Engineer: The target is a DUF4440 domain-containing protein from Bacteroidota.

Target sequence: MRFVLYLILLTAPLTALRAQQPETAIKALLEQQIKGWNQGNLETFMQTYWQSDSLVFIGKHGPTYGWQKTLDRYKQSYPDTAAMGKLNFNLLEIRPLSSEVYFVVGKWHLQRTAGDMEGHFTLIIKKIKGAWKIIADHSS

Starting minibinder: MSEELSEALENEDAEAFIKFFRENVPDEDDVEDESIRDKYAFLRVAYDVLEEDDDLDDSQIARLIAWVFDVVARHS

Modelled complex:
Amino acid sequence: MRFVLYLILLTAPLTALRAQQPETAIKALLEQQIKGWNQGNLETFMQTYWQSDSLVFIGKHGPTYGWQKTLDRYKQSYPDTAAMGKLNFNLLEIRPLSSEVYFVVGKWHLQRTAGDMEGHFTLIIKKIKGAWKIIADHSS
Amino acid sequence: MSEELSEALENEDAEAFIKFFRENVPDEDDVEDESIRDKYAFLRVAYDVLEEDDDLDDSQIARLIAWVFDVVARHS
């Protein structure tokens, strides 16, 4: 008489799965942003930002409010692919404020023929209608 | 008015900051110090968005305020 009881204990993946979903999505959003920039496409780059008049981007010269005004400022600052260079990030901190709101600190670097640039960024990233978007960006 | 905002941010007083935002929303042009203006602009948008959607409670907003000031201190 062959009775084989299959007891499958699925213990190992539960803790890893619970910890990875939002942080993995945040990292994926920022990789999407890098990819858009490195393709020379500022409109694709801007898709990672909240498409609202309430978006804030704070650069060296102070705050810019609104998705369109931020895009226009990027077009003025980076008029061609030589000016844009190649972007990379070093993520320093990824902190949950809630299950749908994250605080992110990192460093950015632009590799450019005319000379490299670098700085820091602080982001608030929120899940909006099922998609993660940057709602506030302070870049120095 | 902007003096109350500056004191709340300098003292990292989350309750005073939240109270100020619930009672008043100053123009950024009324904030003389550029560092305070930039912190205010960042926190103002975050607060308006997060309060409207009820995403964060007062203690989480206080934590955000503390993190913003901690980041500024590390990069100054």

Analyst: All structures and outcomes here are in silico predictions of binding, with nothing measured.

Engineer: The first candidate changes the binder's D to Q at position 38, F to Y at 42, L to N at 56 and H to M at 75. How does it fare?

Analyst: It ranks far lower than the start, which stays the running best. Originally, D38 touches target I58, L56 touches target L97, and H75 meets target H120. F42, in helix 3, nestles among the target's I58, T122 to I124 and A136 to H138. The candidate has no reliable predicted placement, so I can't single out an edit.

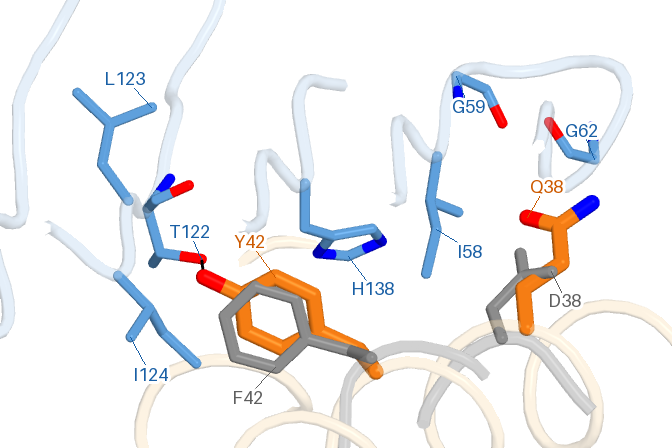
F to Y at position 42 and D to Q at 38 near target I58, T122 and H138, with old side chains gray, new ones orange and target residues blue. Each close-up shows one of several predicted models, with close polar atoms joined by dashes; the text follows the consensus of the predictions, so the two can differ.

Engineer: What about R to Q at position 37, in helix 3?

Analyst: The predicted effect is negative, so it is dropped. Arginine lies against target P63, while the shorter glutamine finds no lasting partner. Binder K39 gains a hydrogen bond to target H138, evidently without compensating.

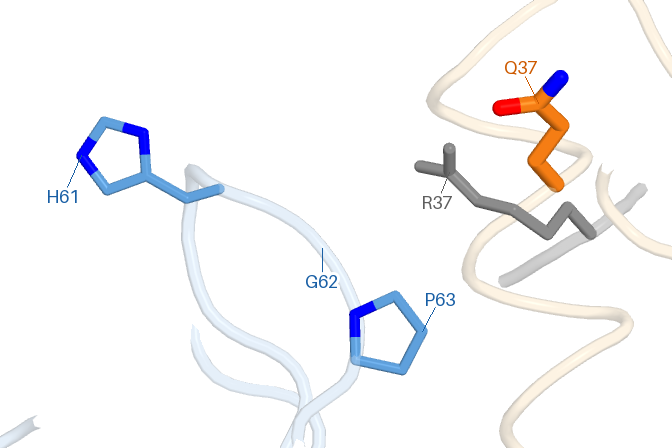
R to Q at position 37, beside target H61, G62 and P63.

Engineer: And V to Q at position 71, in helix 4?

Analyst: That ranks higher and becomes the running best. Valine touches target F103 and V105, whereas glutamine keeps only F103. Elsewhere, binder F42 gains target F103, V49 moves from target W50 to V101, and L50 from target V101 to L97, while D53 loses its salt bridge to target K126. The benefit may come from this reseating, since glutamine adds no contact itself.

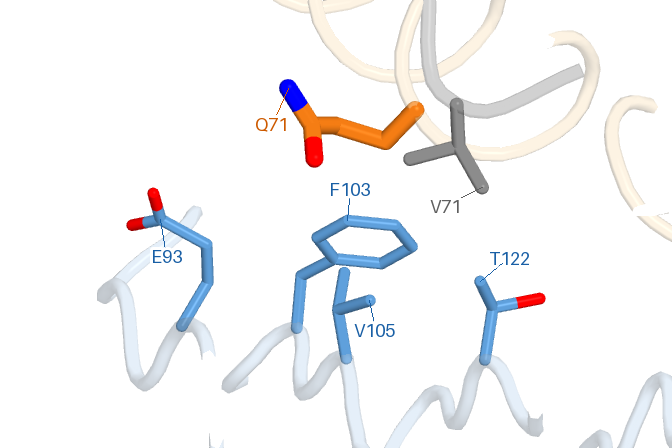
V to Q at position 71, with target E93, F103, V105 and T122.

Engineer: With Q71 in place, what does H to Y at position 75 do?

Analyst: It is predicted to be tolerated, ranking about level, and isn't kept. At this end of helix 4, both rings touch target V105 and H120, and a backbone hydrogen bond to target S140 persists. The larger tyrosine also reaches target L92, to no clear benefit.

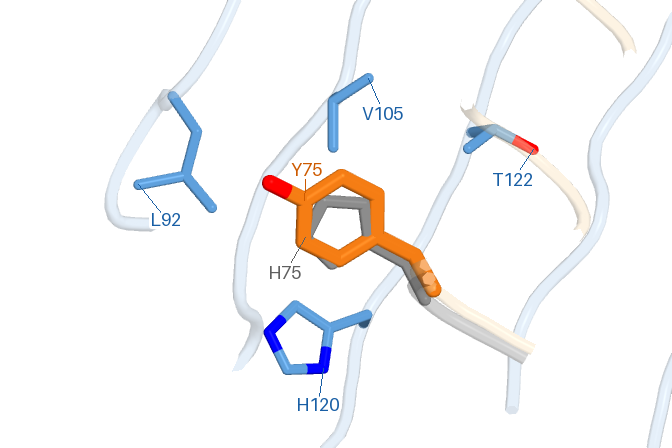
H to Y at position 75, with target L92, V105, H120 and T122.

Engineer: Take D to N at position 38, L to I at 50, V to I at 68 and Q back to V at 71.

Analyst: The set ranks worse and is dropped. On the target, N38 still meets I58, I50 meets L97, I68 meets L97 and F103, and V71 recovers V105. However, binder R37 and A41 leave target P63, and E28 stops resting against target Y65. Undoing the helpful glutamine may contribute, but it isn't isolated here.

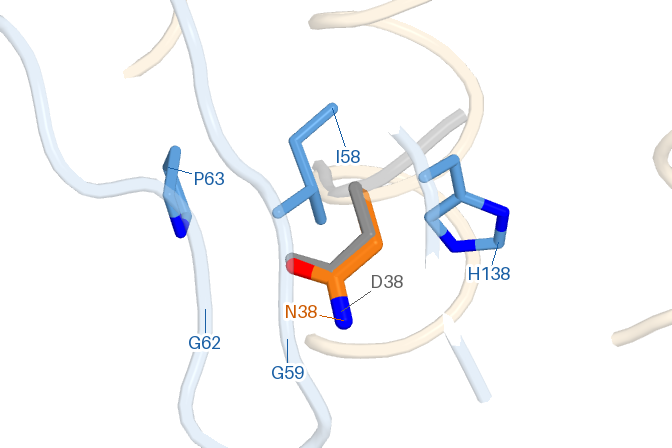
D to N at position 38, near target I58, P63 and H138.

Engineer: How does V to E at position 49, in helix 3, compare?

Analyst: Its rank is essentially unchanged, so valine stays. Glutamate preserves the contact with target V101, reaches target I135 and forms a salt bridge with target K126. That pairing may earn little because charged groups give up favorable interactions with water to make it.

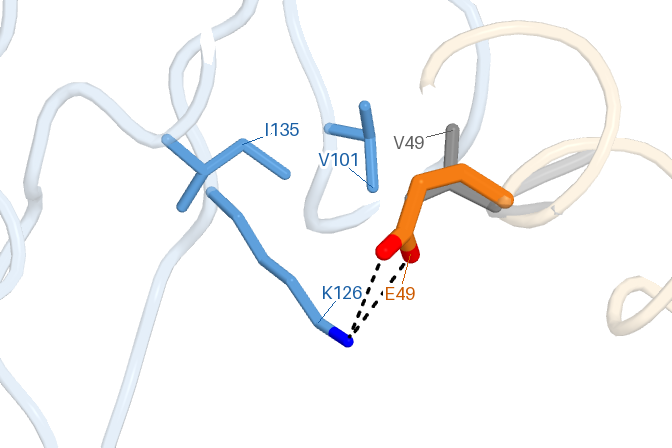
V to E at position 49, with target V101, K126 and I135.

Engineer: Suppose we combine F to Y at position 42, L to M at 50, D to A at 53 and H to Y at 75.

Analyst: The predicted effect is negative, and none is retained. Y42 occupies the phenylalanine's site and adds hydrogen bonds to target T122 and the backbone there and at L123. M50 and Y75 keep their predecessors' partners, while A53 only grazes target S98. Binder R37 and A41 lose target P63. These changes can't be weighed separately.

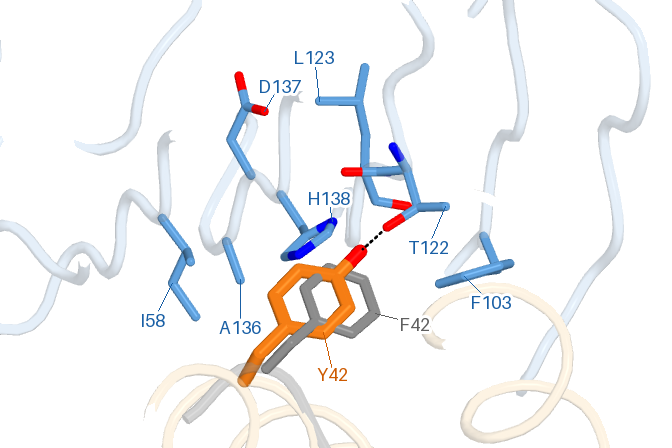
F to Y at position 42, among target I58, F103, T122, L123 and H138.

Engineer: What happens with Q to F at position 71?

Analyst: It ranks lower, so glutamine stays. The ring leaves target F103 for V105, H120 and T122. Binder V49 and L50 return to their starting partners, target W50 and V101, and binder D53 pairs with target K126 again. This partial reversal supports the idea that position 71 influences how the whole binder sits.

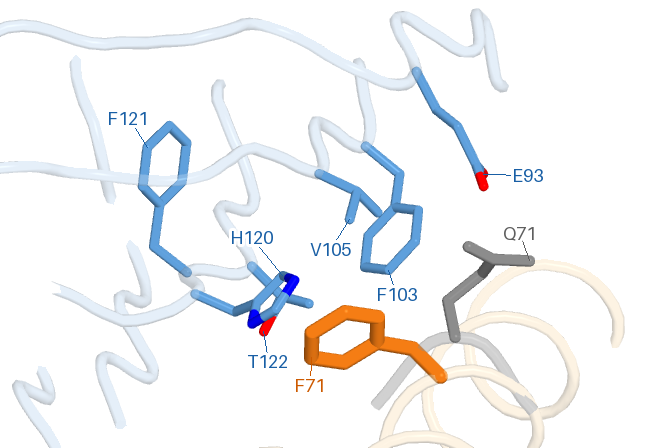
Q to F at position 71, near target F103, V105, H120 and T122.

Engineer: Consider R to L at position 37, V to L at 45, Q to N at 71 and S to L at 76.

Analyst: That is predicted to be very damaging and is discarded. In the running best, R37 touches target P63, Q71 touches target F103, and the terminal S76 skims target H138 and S140. V45 fits among target V56, I124, I135 and A136. Leucine might crowd that hydrophobic patch, but without a dependable structure for the candidate, this is conjecture.

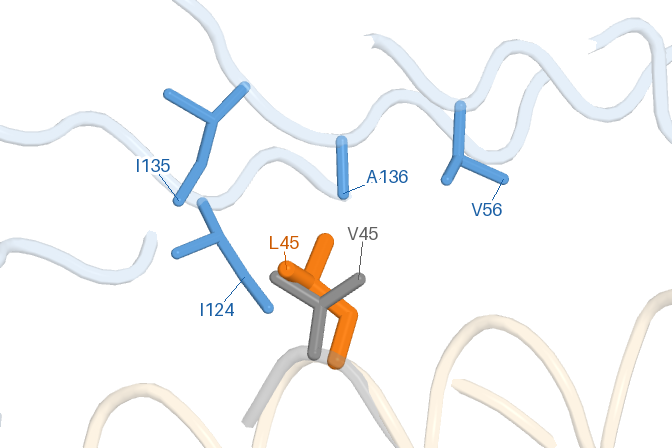
V to L at position 45, with the variant laid onto the earlier design's pose beside target V56, I124, I135 and A136.

Engineer: And F to Y at position 42 alone?

Analyst: It ranks far worse, so phenylalanine stays. Tyrosine keeps most neighbors and again makes hydrogen bonds at target T122 and L123, but binder R37 loses target P63 and A41 loses target I58. I infer that the hydroxyl fits poorly in this snug, largely hydrophobic site, despite finding partners. Why the earlier combination with Y42 ended up with a smaller loss is unclear.

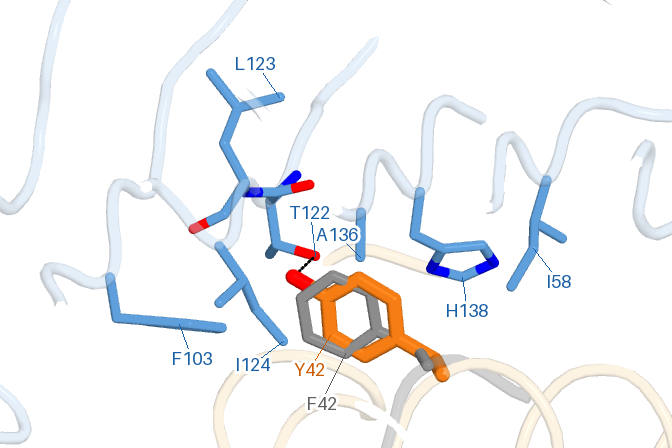
F to Y at position 42, surrounded by target I58, F103, T122, I124 and A136.

Engineer: Where do E to L at position 28, D to E at 38, D to A at 53 and Q to I at 71 leave us?

Analyst: With a strongly negative predicted effect, and the same running best. Leucine at loop position 28 can't reproduce glutamate's hydrogen bond to target Y65, and A53 nearly loses target S98. E38 adds target G62 and I71 adds target V105, while binder H75 loses V105 and V72 loses target T122. No single edit can be blamed.

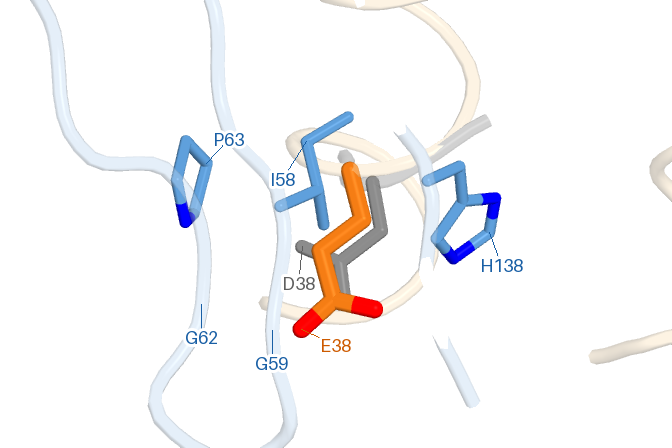
D to E at position 38, near target I58, G62 and P63.

Engineer: What about R to Y at position 37?

Analyst: This ranks lower and isn't kept. Like glutamine, tyrosine fails to replace arginine's contact with target P63. Binder A41 also leaves target I58 and P63, and E28 loses its hydrogen bond to target Y65. Arginine's long, flexible chain may suit this edge better than either substitute.

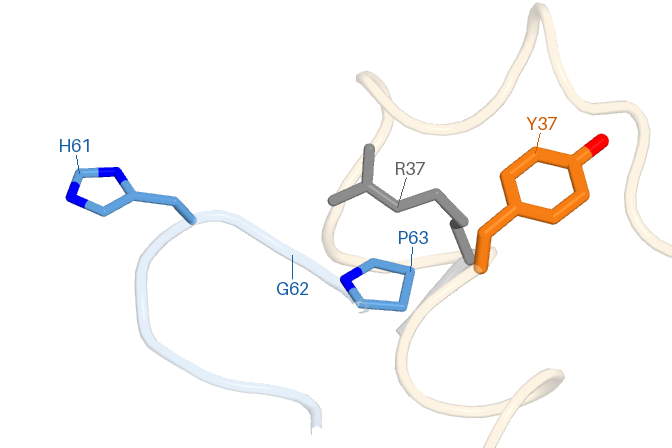
R to Y at position 37, next to target H61, G62 and P63.

Engineer: Now F to M at position 42, L to D at 50, D to S at 53 and Q to K at 71.

Analyst: The candidate ranks far lower and is dropped. It has no trustworthy placement, so its contacts are unknown. It removes the ring from the F42 site, puts a charge where leucine met hydrophobic target L97, and alters the residues facing target S98 and F103. Any of these could matter.

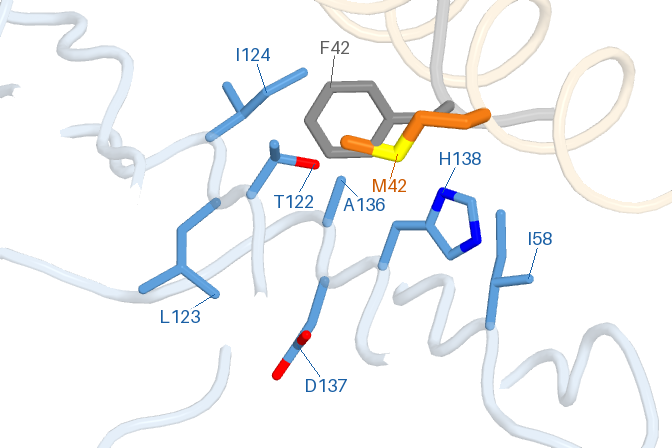
F to M at position 42, with target I58, T122, I124, A136 and H138.

Engineer: How about reversing a charge, with E to R at position 28?

Analyst: The predicted effect is neutral, so E28 remains. Arginine gives up the hydrogen bond to target Y65 but still touches it, meets target S54 and bonds to the backbone of the target's D53. Binder D38 and A41 shift from target I58 toward Y65. This edge seems to allow alternative arrangements.

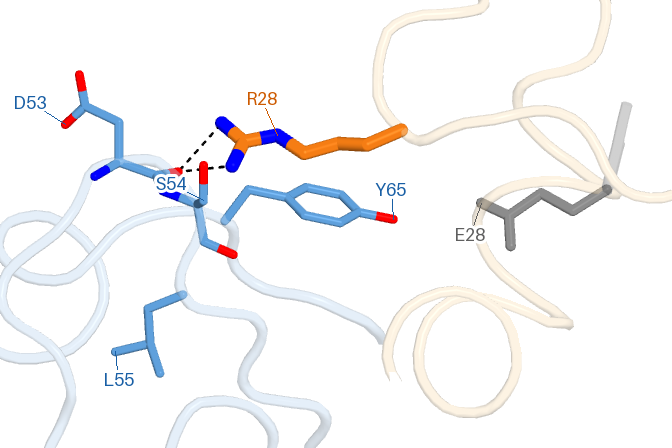
E to R at position 28, with the old binder laid onto the new pose near target D53, S54 and Y65.

Engineer: Take V to T at position 49, D to N at 53, L to F at 64 and Q to R at 71.

Analyst: Together they are predicted to be highly damaging, and none carries forward. On the target, T49 adds K126, N53 forms a hydrogen bond to S98, F64 rests on L97 where leucine only brushed it, and R71 gains V105 and a salt bridge to E93. These apparently favorable contacts don't explain the result.

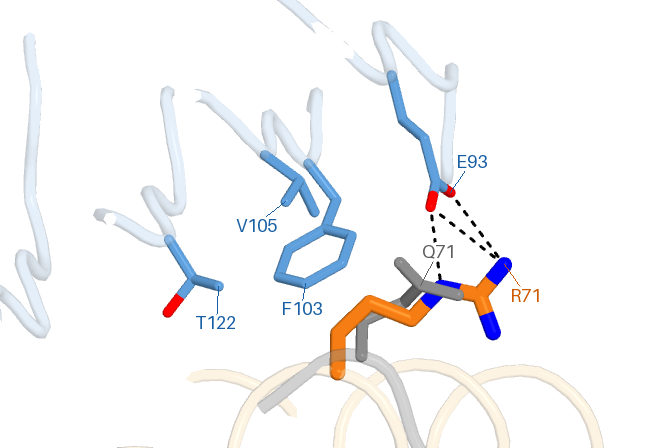
Q to R at position 71, with target E93, F103, V105 and T122.

Engineer: And A to R at position 41, in helix 3?

Analyst: It ranks worse, so alanine stays. The small methyl group sits against target I58 and P63, whereas arginine reaches over to hydrogen-bond with target Y65. Binder E28 loses Y65, and R37 loses target P63. The bulky, charged chain probably can't fit where alanine does.

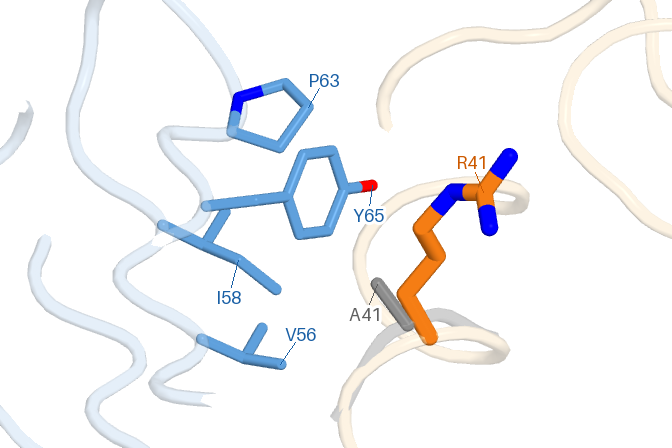
A to R at position 41, near target V56, I58, P63 and Y65.

Engineer: What about F to V at position 17, D to N at 38, W to Y at 67 and H to Y at 75?

Analyst: The set is predicted to be advantageous and becomes the running best. In helix 4, Y67 keeps tryptophan's contacts with target E93, R95 and F103 and adds a hydrogen bond to E93, a natural partner for a hydroxyl. Y75 adds target L92, though that edit was neutral alone. N38 stays by target I58, and position 17, in helix 2, has no persistent target partner before or after. Binder E28 and R37 lose target Y65 and P63, so those contacts appear dispensable here. The credit belongs to the combination.

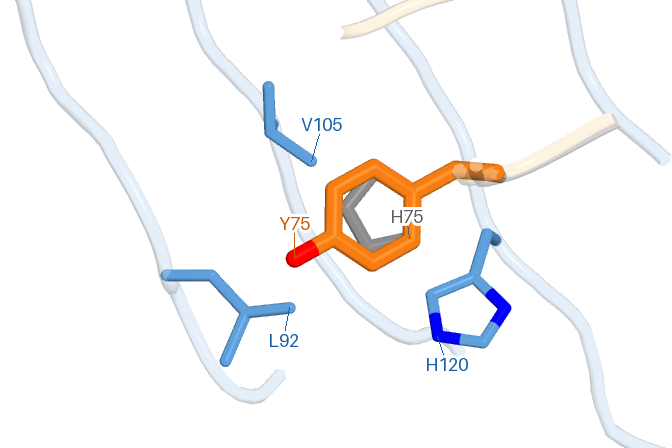
H to Y at position 75, beside target L92, V105 and H120.

Engineer: On that design, what does R to E at position 63 do?

Analyst: It is predicted to be tolerated, with about the same rank, and isn't adopted. Neither side chain at this helix 4 position stays in touch with the target, which probably explains why reversing the charge matters so little.

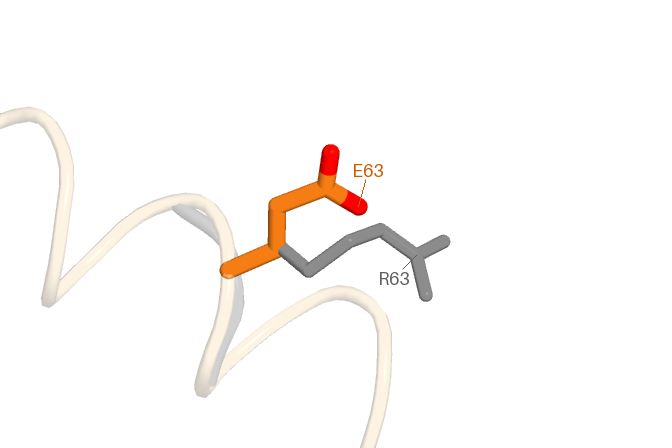
R to E at position 63, with no target residue close enough to be drawn.

Engineer: Which design is best overall?

Analyst: The one carrying V17, N38, Y67, Q71 and Y75. It ranks far higher than the start, and its interface is predicted with confidence.

Final sequence: MSEELSEALENEDAEAVIKFFRENVPDEDDVEDESIRNKYAFLRVAYDVLEEDDDLDDSQIARLIAYVFDQVARYS

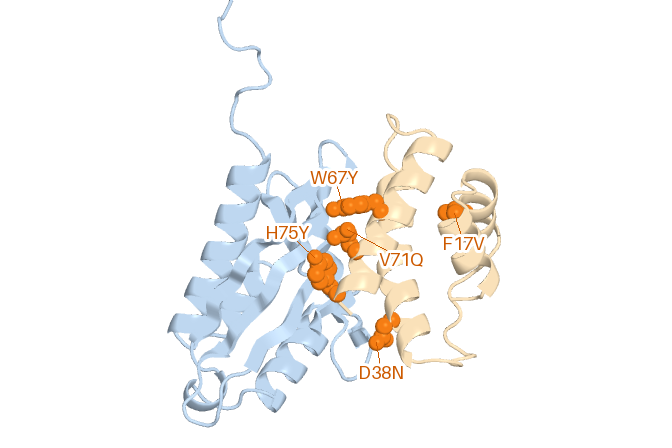
The final complex, with the target pale blue, the binder pale orange and side chains that differ from the start as orange spheres.

Engineer: So what does this target want from a binder?

Analyst: The predictions favor helices 3 and 4 lying across its largely hydrophobic strands. At the center are binder F42, near target I58, F103 and I124, and V45, near target V56 and I135. Nonpolar V49, L50, L64, V68 and V72 cover target V101, L97, F103 and T122, although position 49 also accepts glutamate.

Glutamine is the favored choice at binder position 71, and either histidine or tyrosine suits 75. Y67 and N38 are supported only as part of a combination. At the rim, binder Y67, E52 and D53 make polar links to target E93, K126 and S98, respectively.

The predictions argue against tyrosine at binder position 42, phenylalanine at 71, arginine at 41, and glutamine or tyrosine at 37. They also warn against adding hydrogen bonds or salt bridges for their own sake, since the way both helices sit appears to matter more.